Editing an antibody Fv against a HicB family protein

The starting design is an antibody Fv whose heavy and light chains sit side by side on a HicB family protein from an Elusimicrobiota bacterium. All structures here are computed, and every change in binding is a prediction rather than a measurement.

Target: MTRSDLALSCVIVRQPKGFTALCLDLDVASEGLSAAKAKRMLQEAVEFYLDSAIENNLPYLRHVPKAQDPRQTSPDSVIEEFVMRVGLAVQARA

Starting design: VH: QVQLQQPGAELVKPGASVKVSCKASGYTFTITAMYWVKQRPGQGLEWIGRIYPFSDRTNYNQKFKGKATLTVDKSSSTAYMQLSSLTSEDSAVYYCAIDTYDYSVPMDYWGQGTSVTVSS VL: DIVMTQSQKFMSTSVGDRVSVTCKASQNILDSLAWYQQKPGQSPKALIYSADERFSGVPDRFTGSGSGTDFTLTISNVQSEDLAEYFCQQLYSLPLTFGAGTKLELK

Backbone model:
């Protein structure tokens, strides 16, 4: 039985030439010239990643290690933290 | 639909403190930051800071450190801003605001504001 | 702190005109800029994000442009309901600073 919602911890990190959006629970990242654009690209990347992992019956949770978490390593560059909610549309029936 | 409910006015004495509430509804309170902004009459807008309800992490504009304290009560979906040691410079309208998720930008929905008046 | 400068505090216009409100950042902020509209007695309303993207429900006569340090909000075919104060905000670096505002008035 597949859960209907997945709550994913995410950050936006300011870079000299743009912004990186990083999903800390999946280790998926995207970039954009603004926080809004980076966030939007991350949502698309996360959806693609989850669809692929579920289709191939692979584990999908992959937490970014604390030593690599921008909230620890470069907190002044974290412009935004947010929770992304993603519906898991695939149901597994045993 | 998103709602951010703030009290309309607070009348307070110099040297006292005031706690301005912002009761949220119509979205999942824990998914986005709550932002606070000051506007003095006829003046521009000043970003005070933000609080993340899911972690209690805060970021303050350095200008407001020691003046403003941001907290949340997740059980009531309510954010609070406490202003301490009030002076006439603190008389202003104070807004809460959120990112409504659809546009993924800070502060795309604002409360109606609370007018704080500091007078003897 | 990044300073956002709106050099004109007041601008006079007439219904049907085209007007441009400018905003200058003290450093490169890429396209991390939002525009807000505020009418008397109301809270700010978001108009533009990422410098040139309109929020849903914002009429297409509102157009954002610019990148880097120089940004413009253009209102074509001005309507009476557009007479308001307009603020820019940078979203590149904390604290998320605002311009001082530009009030659009009827001639």
């Amino acid at each position: 039985m597949t859960r209907s919602d997945l709550a994913l911890s995410c950050v936006i990190v300011r870079q000299p030439k743009g912004f990186t959006a990083l999903c800390l629970d999946l280790d998926v990242a995207s970039e954009g010239l603004s926080a809004a654009k980076a966030k939007r690209m991350l949502q698309e990347a996360v959806e693609f990643y989850l669809d692929s992992a579920i289709e191939n019956n692979l584990p999908y949770l992959r937490h970014v290690p604390k030593a690599q978490d921008p909230r620890q390593t470069s907190p002044d560059s974290v412009i935004e933290e947010f929770v992304m909610r993603v519906g898991l549309a695939v149901q597994a029936r045993a | 639909q998103v709602q951010l409910q703030q009290p309309g006015a607070e009348l307070v004495k110099p040297g006292a403190s005031v706690k301005v509430s912002c009761k949220a509804s119509g979205y999942t309170f824990t998914i986005t930051a709550m932002y606070w902004v000051k506007q003095r009459p006829g003046q521009g807008l000043e970003w005070i800071g933000r609080i993340y309800p899911f972690s209690d992490r805060t970021n303050y504009n350095q200008k407001f450190k020691g003046k403003a304290t941001l907290t949340v009560d997740k059980s009531s979906s309510t954010a609070y801003m406490q202003l301490s040691s009030l002076t006439s410079e603190d008389s202003a309208v104070y807004y809460c605001a959120i990112d409504t998720y659809d546009y993924s930008v800070p502060m795309d929905y604002w409360g109606q504001g609370t007018s704080v008046t500091v007078s003897s | 702190d990044i300073v956002m400068t709106q050099s004109q505090k007041f601008m006079s216009t007439s219904v049907g005109d085209r007007v441009s409100v400018t905003c200058k950042a003290s450093q490169n902020i890429l396209d991390s800029l939002a525009w807000y509209q505020q009418k008397p007695g109301q809270s700010p309303k978001a108009l533009i994000y990422s410098a040139d993207e309109r929020f849903s429900g914002v009429p297409d006569r509102f157009t954002g442009s610019g990148s880097g340090t120089d940004f413009t909000l253009t209102i074509s075919n001005v309507q009476s309901e557009d007479l308001a104060e307009y603020f820019c905000q940078q979203l590149y670096s904390l604290p998320l600073t605002f311009g001082a505002g530009t009030k659009l008035e009827l001639k």

Binder residues carry the prefix H: or L: and are numbered sequentially along each chain. Unprefixed residues belong to the target.

The heavy chain follows the target strand from Ile79 to Met84. H:Arg50, H:Tyr52 and H:Ile31 hydrogen-bond to its backbone, H:Phe54 and H:Tyr101 rest against it, and H:Arg57 pairs with Glu81. The light chain covers the stretch from Arg14 to Phe19 and the start of a nearby helix, where L:Asp31 and L:Glu53 form salt bridges with Lys37 and Arg40. Each design is made from, and compared with, the best so far, called the incumbent.

Is H:S104D/L:L94P predicted to bind less or more avidly than the incumbent? Far less avidly. H:Ser104 in CDR-H3 lay against Lys39, and L:Leu94 in CDR-L3 against Ile79, but the new design cannot be placed reliably. Aspartate might seem to suit a lysine, while proline shortens a hydrophobic contact and constrains the loop. Either edit could be responsible.

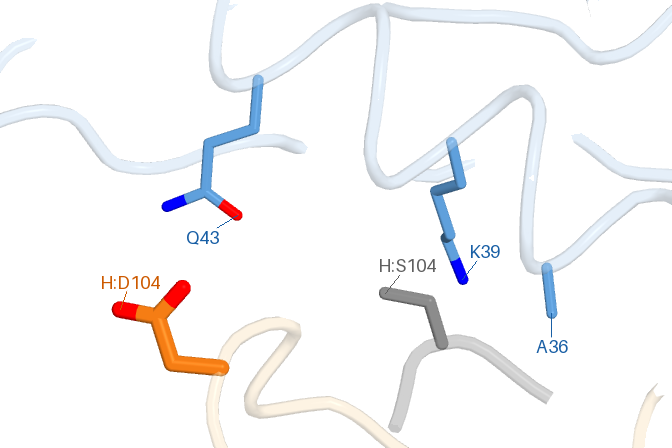
H:S104D laid onto the earlier pose near Ala36, Lys39 and Gln43, with the old side chain gray, the new one orange and target residues blue. These views use one predicted model apiece and draw its polar contacts as dashes; the description keeps to bonds found in a majority of the models.

Is L:D31Q a favourable change for predicted binding? It is about neutral. This CDR-L1 aspartate touched Leu33, bonded to the Ser34 backbone and paired with Lys37. Glutamine keeps the Leu33 contact, adds a backbone bond there and hydrogen-bonds to Lys37. L:Asp52 takes over the salt bridge, which may explain why the charge is not missed. The incumbent stays.

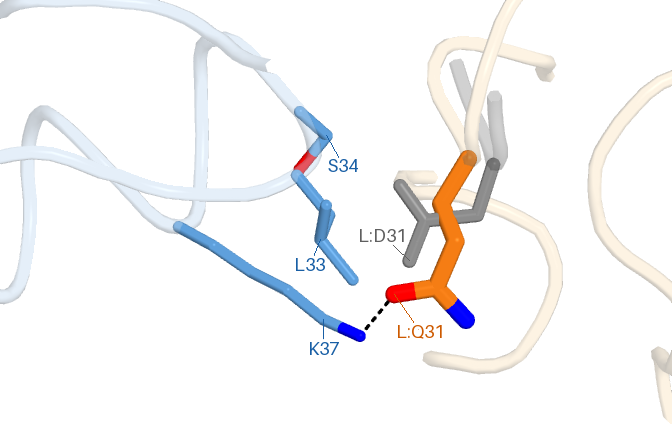
L:D31Q beside Leu33, Ser34 and Lys37.

Does H:Y52H/H:R57K impair predicted binding? Yes, severely. Both residues are in CDR-H2 and held Glu81, the tyrosine by packing and a backbone hydrogen bond, the arginine by a salt bridge. No dependable pose remains. Histidine is shorter than tyrosine and lysine lacks arginine's broad bonding group, so these conservative edits may together loosen that grip.

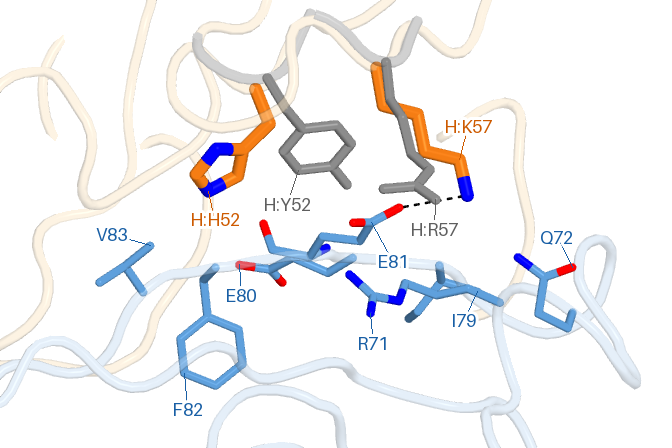
H:Y52H/H:R57K near Arg71 and the strand from Ile79 to Val83.

In modelled binding, is H:R57I/L:D31E an improvement or a regression? A large regression, with no trustworthy pose. Isoleucine cannot reproduce the salt bridge from H:Arg57 to Glu81, while glutamate keeps the charge that faced Lys37 but extends it. Since the similarly sized glutamine was tolerated at L:31, the lost arginine is the likelier cause, though it is not isolated.

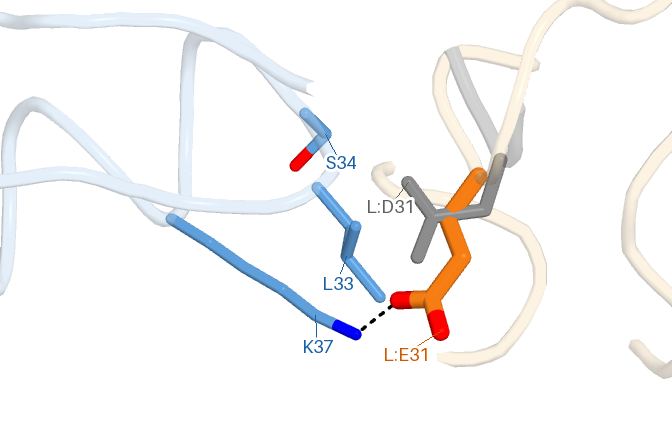
L:D31E beside Leu33, Ser34 and Lys37.

Is H:Y52H/L:Y92I a good or a bad idea for binding? A bad one, as predicted affinity drops steeply. H:Tyr52 held Glu81, while L:Tyr92 in CDR-L3 lay against Arg14 and Phe19 and bonded to the Gln15 backbone. The model finds no convincing arrangement without them. H:Y52H has now appeared in two such designs, which makes it a suspect.

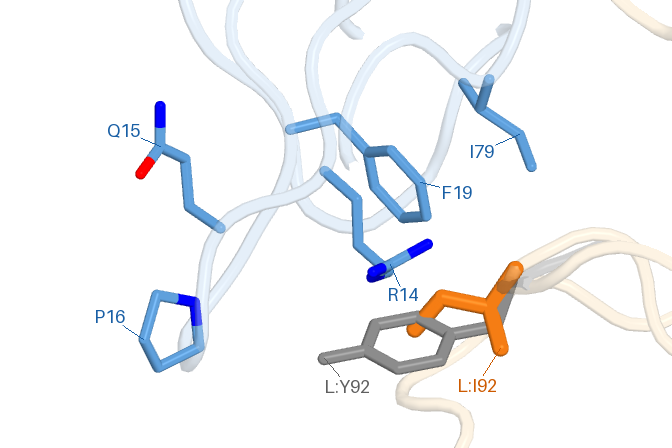
L:Y92I laid onto the earlier pose near Arg14, Gln15 and Phe19.

Does L:L30F/L:S32G help or hurt? It helps predicted binding, and both edits are carried forward. In CDR-L1, L:Leu30 touched Lys17 and Gly18, and phenylalanine also reaches Pro16 and Leu33. Glycine gives up most of serine's contact with Phe19, while L:Asp31 gains a backbone bond to Leu33. A broad ring and a more pliable loop may fit this surface better, despite lost contacts from H:Asp99 to Lys39 and from L:Ser93 to Arg14.

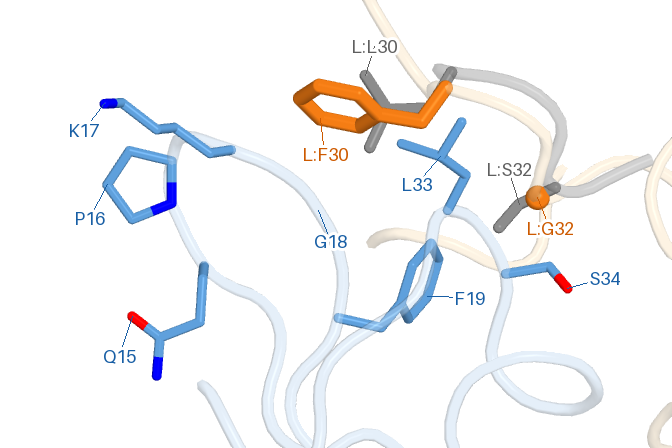
L:L30F/L:S32G beside Pro16, Lys17, Gly18, Phe19 and Leu33.

Should L:F30L/L:E53D bind less or more avidly than the new incumbent? Much less avidly, by prediction, and its placement is uncertain. Leucine withdraws the ring spanning Pro16 to Gly18 and Leu33, and aspartate shortens the CDR-L2 side chain that reached Arg40. The starting design docked with leucine, so the shorter acid may matter, or leucine may fare poorly beside L:Gly32.

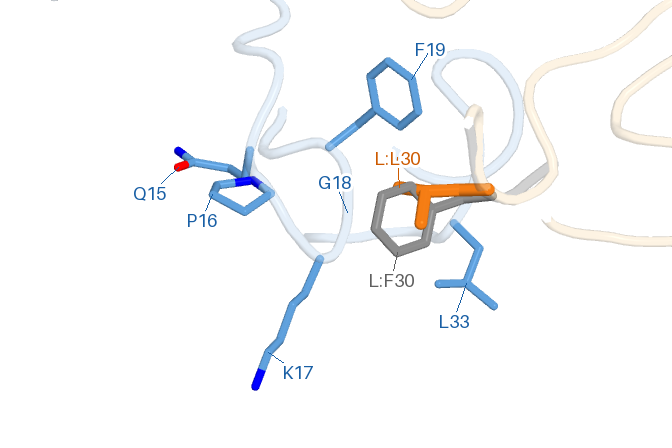
L:F30L beside Pro16, Lys17, Gly18 and Leu33.

Would H:D99R/L:I29T be favourable for binding? No, it is predicted to be strongly unfavourable. H:Asp99 in CDR-H3 sat near the like-charged Glu80, so arginine looks attractive on paper, and L:Ile29 only grazed Phe19 and Leu33. Yet no reliable complex emerges. The old contacts do not explain this, though either residue may support its own loop.

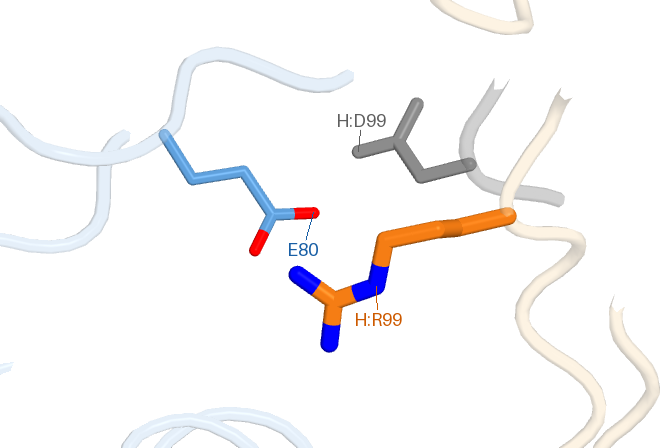
H:D99R beside Glu80.

Is binding impaired by H:R50P/H:Y52D? Yes, badly so in the model, which settles on no clear pose. H:Arg50 bonded to the backbone of Val78 and Ile79, and H:Tyr52 held Glu81. Proline may distort the strand leading into CDR-H2, while aspartate replaces a ring with a negative charge close to Glu80 and Glu81.

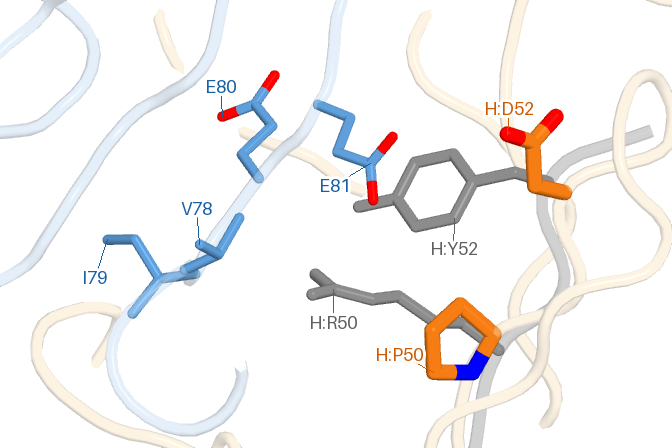
H:R50P/H:Y52D laid onto the earlier pose along Val78 to Glu81.

Is H:Y101E an improvement or a regression in predicted binding? An improvement, and it joins the incumbent. This CDR-H3 tyrosine packed against Val83 and Met84 and bonded to the backbone of Val83 and Arg85. Glutamate makes no lasting contact with the target, so the contacts do not account for the gain. Perhaps removing the ring lets the loop settle more comfortably.

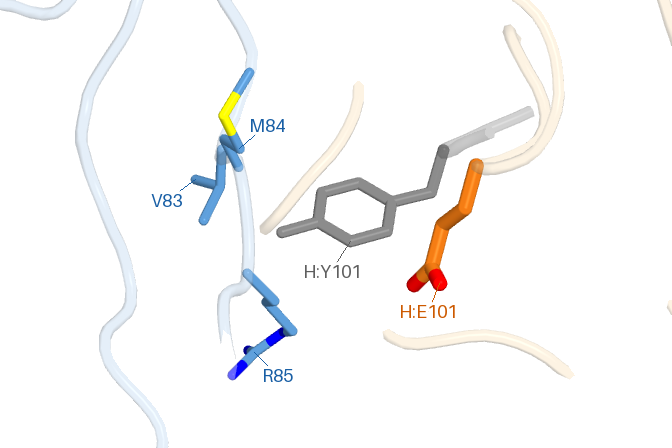
H:Y101E near Val83, Met84 and Arg85.

Is H:R50V/L:Y92A a good or a bad idea? A good one, since predicted affinity rises sharply, and both edits are kept. Valine abandons arginine's bonds to Val78 and Ile79. Alanine still touches Phe19, and its backbone bonds to Arg14 in place of tyrosine's bond to Gln15. Meanwhile H:Ile31 gains contact with Arg85, and H:Phe54 with Glu81 and Phe82. Trimming two large side chains may let the Fv seat better, but neither edit can be credited alone.

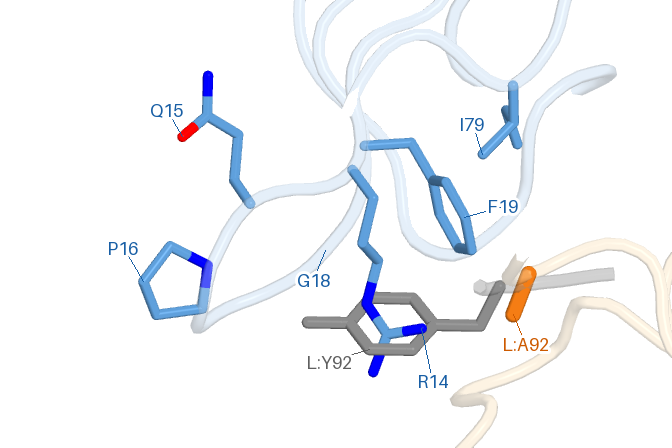
L:Y92A beside Arg14, Gln15 and Phe19.

Does H:S104F help or hurt predicted binding? It hurts. Serine only brushed Ala36 and Lys39, whereas phenylalanine presses against both, plus Arg40 and Gln43. However, its neighbour H:Tyr103 loses contact with Lys39 and Gln43. The new ring seems to displace a better-placed one on this largely polar helix face.

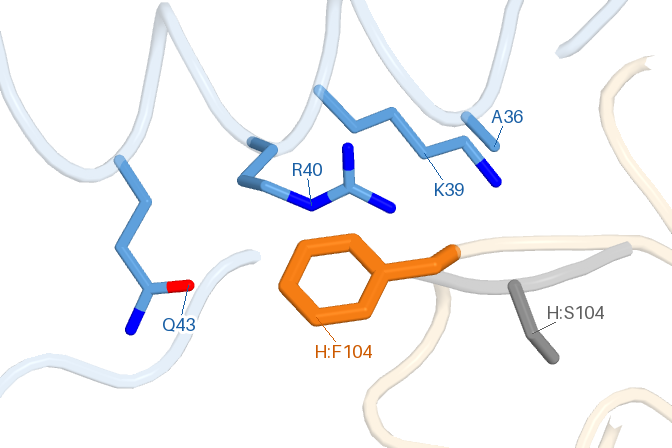
H:S104F against Ala36, Lys39, Arg40 and Gln43.

Is the L:L91R design expected to bind less or more avidly? About equally. This CDR-L3 leucine hardly reached Phe19 and Ile79. Arginine forms a salt bridge with Glu80, and H:Tyr103 gains a backbone bond to Lys39. The cost of taking the charges out of water may cancel the benefit, and the incumbent stays.

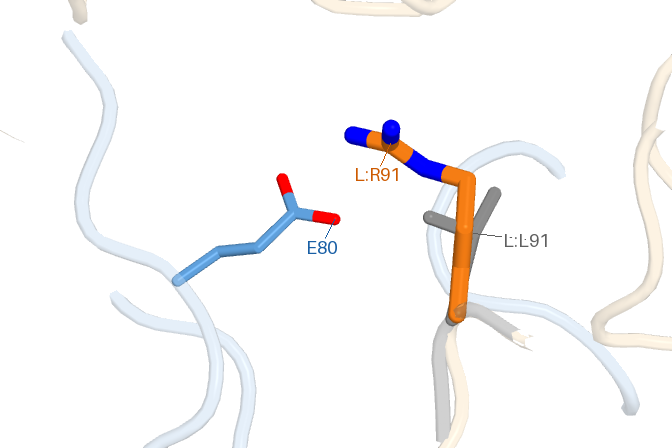
L:L91R beside Glu80.

Is H:Y35N/L:A92W favourable for modelled binding? No, it is very unfavourable, and no credible pose is found. Tryptophan probably crowds the spot where alanine sat against Phe19 and bonded to Arg14, although tyrosine was once accommodated there. H:Tyr35 in CDR-H1 scarcely met Glu80, but shrinking it could disturb packing within the Fv.

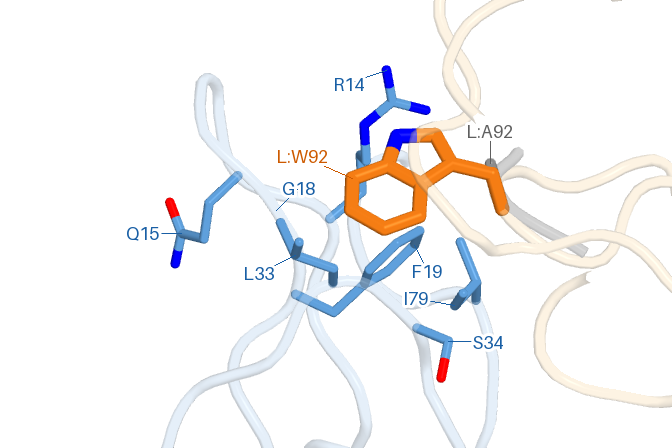
L:A92W laid onto the earlier pose near Arg14, Gly18, Phe19 and Leu33.

Does L:L91G impair predicted binding? No, binding is left roughly intact, and the incumbent stays. Leucine's faint contacts with Phe19 and Ile79 dwindle to a faint one with Ile79. That the whole side chain can go suggests it contributes little.

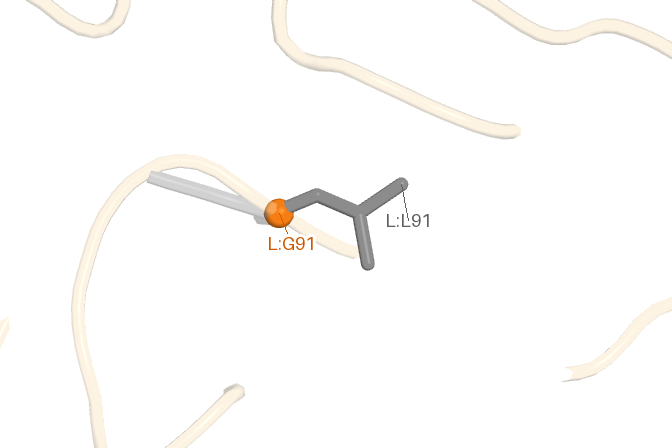
L:L91G, with no target residue close enough to draw.

Is L:G32E/L:Y49W predicted to be an improvement or a regression? A large regression. Glycine barely met Leu33 and Ser34, while glutamate pushes against Phe19, Ser34 and Ala35 and bonds to the Ala35 backbone. At framework position L:49, tryptophan rests on Ala36 as tyrosine did. More contact need not mean a better fit: a confined charge, a bulkier ring or both may be costly.

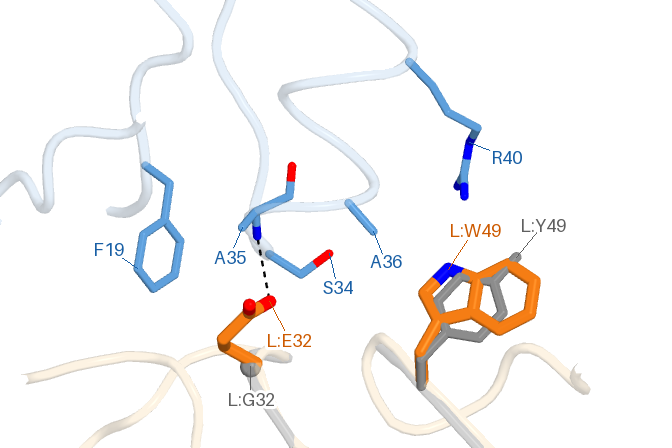
L:G32E/L:Y49W near Phe19, Ser34, Ala35 and Ala36.

Is L:L91V a good or a bad idea for binding? Neither, as predicted binding holds steady and the incumbent stays. Valine skims Phe19 and Ile79 just as leucine did, though H:Tyr103 loses its contact with Lys39. With arginine, glycine and valine all on par with leucine, this position appears permissive.

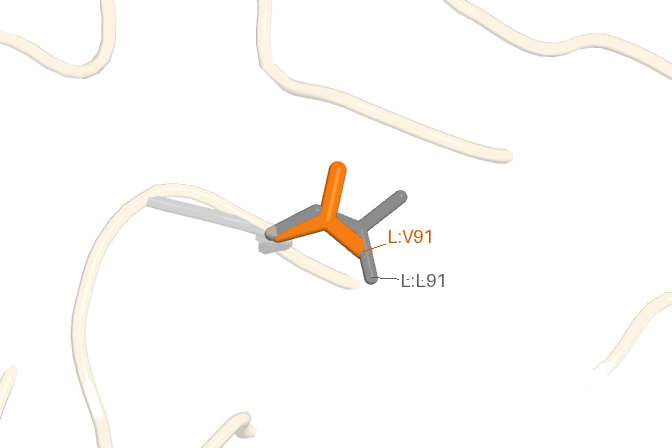
L:L91V, with no target residue near enough to be shown.

The best design overall carries H:R50V/H:Y101E/L:L30F/L:S32G/L:Y92A. It is predicted to bind far better than the starting design, with a confidently modelled interface.

Final design: VH: QVQLQQPGAELVKPGASVKVSCKASGYTFTITAMYWVKQRPGQGLEWIGVIYPFSDRTNYNQKFKGKATLTVDKSSSTAYMQLSSLTSEDSAVYYCAIDTEDYSVPMDYWGQGTSVTVSS VL: DIVMTQSQKFMSTSVGDRVSVTCKASQNIFDGLAWYQQKPGQSPKALIYSADERFSGVPDRFTGSGSGTDFTLTISNVQSEDLAEYFCQQLASLPLTFGAGTKLELK

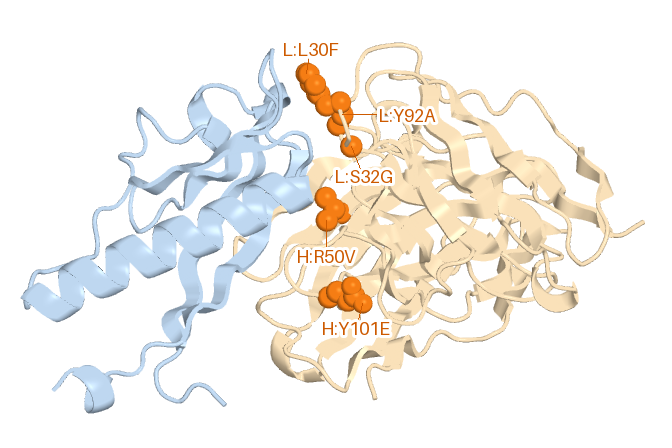
The whole final complex, with the target pale blue, the binder pale orange and side chains that differ from the start as orange spheres.

Along the target's strand, the predictions favour aromatic and polar partners around Glu81. H:Tyr52 and H:Phe54 supply the rings, H:Ser55 a hydrogen bond and H:Arg57 a salt bridge. Every design that changed H:Tyr52 or H:Arg57 fared far worse, though always with a second edit. Hydrophobic H:Ile31 and L:Leu94 flank this site, at Val83 and Ile79.

Over Arg14 to Phe19 and Leu33, the predictions favour phenylalanine at L:30 with small residues at L:32 and L:92, each introduced as part of a pair. On the helix they favour H:Tyr103 against Lys39 and Gln43, a small neighbour at H:104, glutamate at L:53 for Arg40, and aspartate or glutamine at L:31 for Lys37. Glutamate is preferred to tyrosine at H:101, valine serves at H:50, and L:91 accepts varied side chains.

The predictions argue against a bulky ring at H:104 and, less certainly, against large residues at L:32 or L:92 and proline at H:50 or L:94. They also discourage adding contacts for their own sake, since the gains in predicted binding all involved making at least one side chain smaller.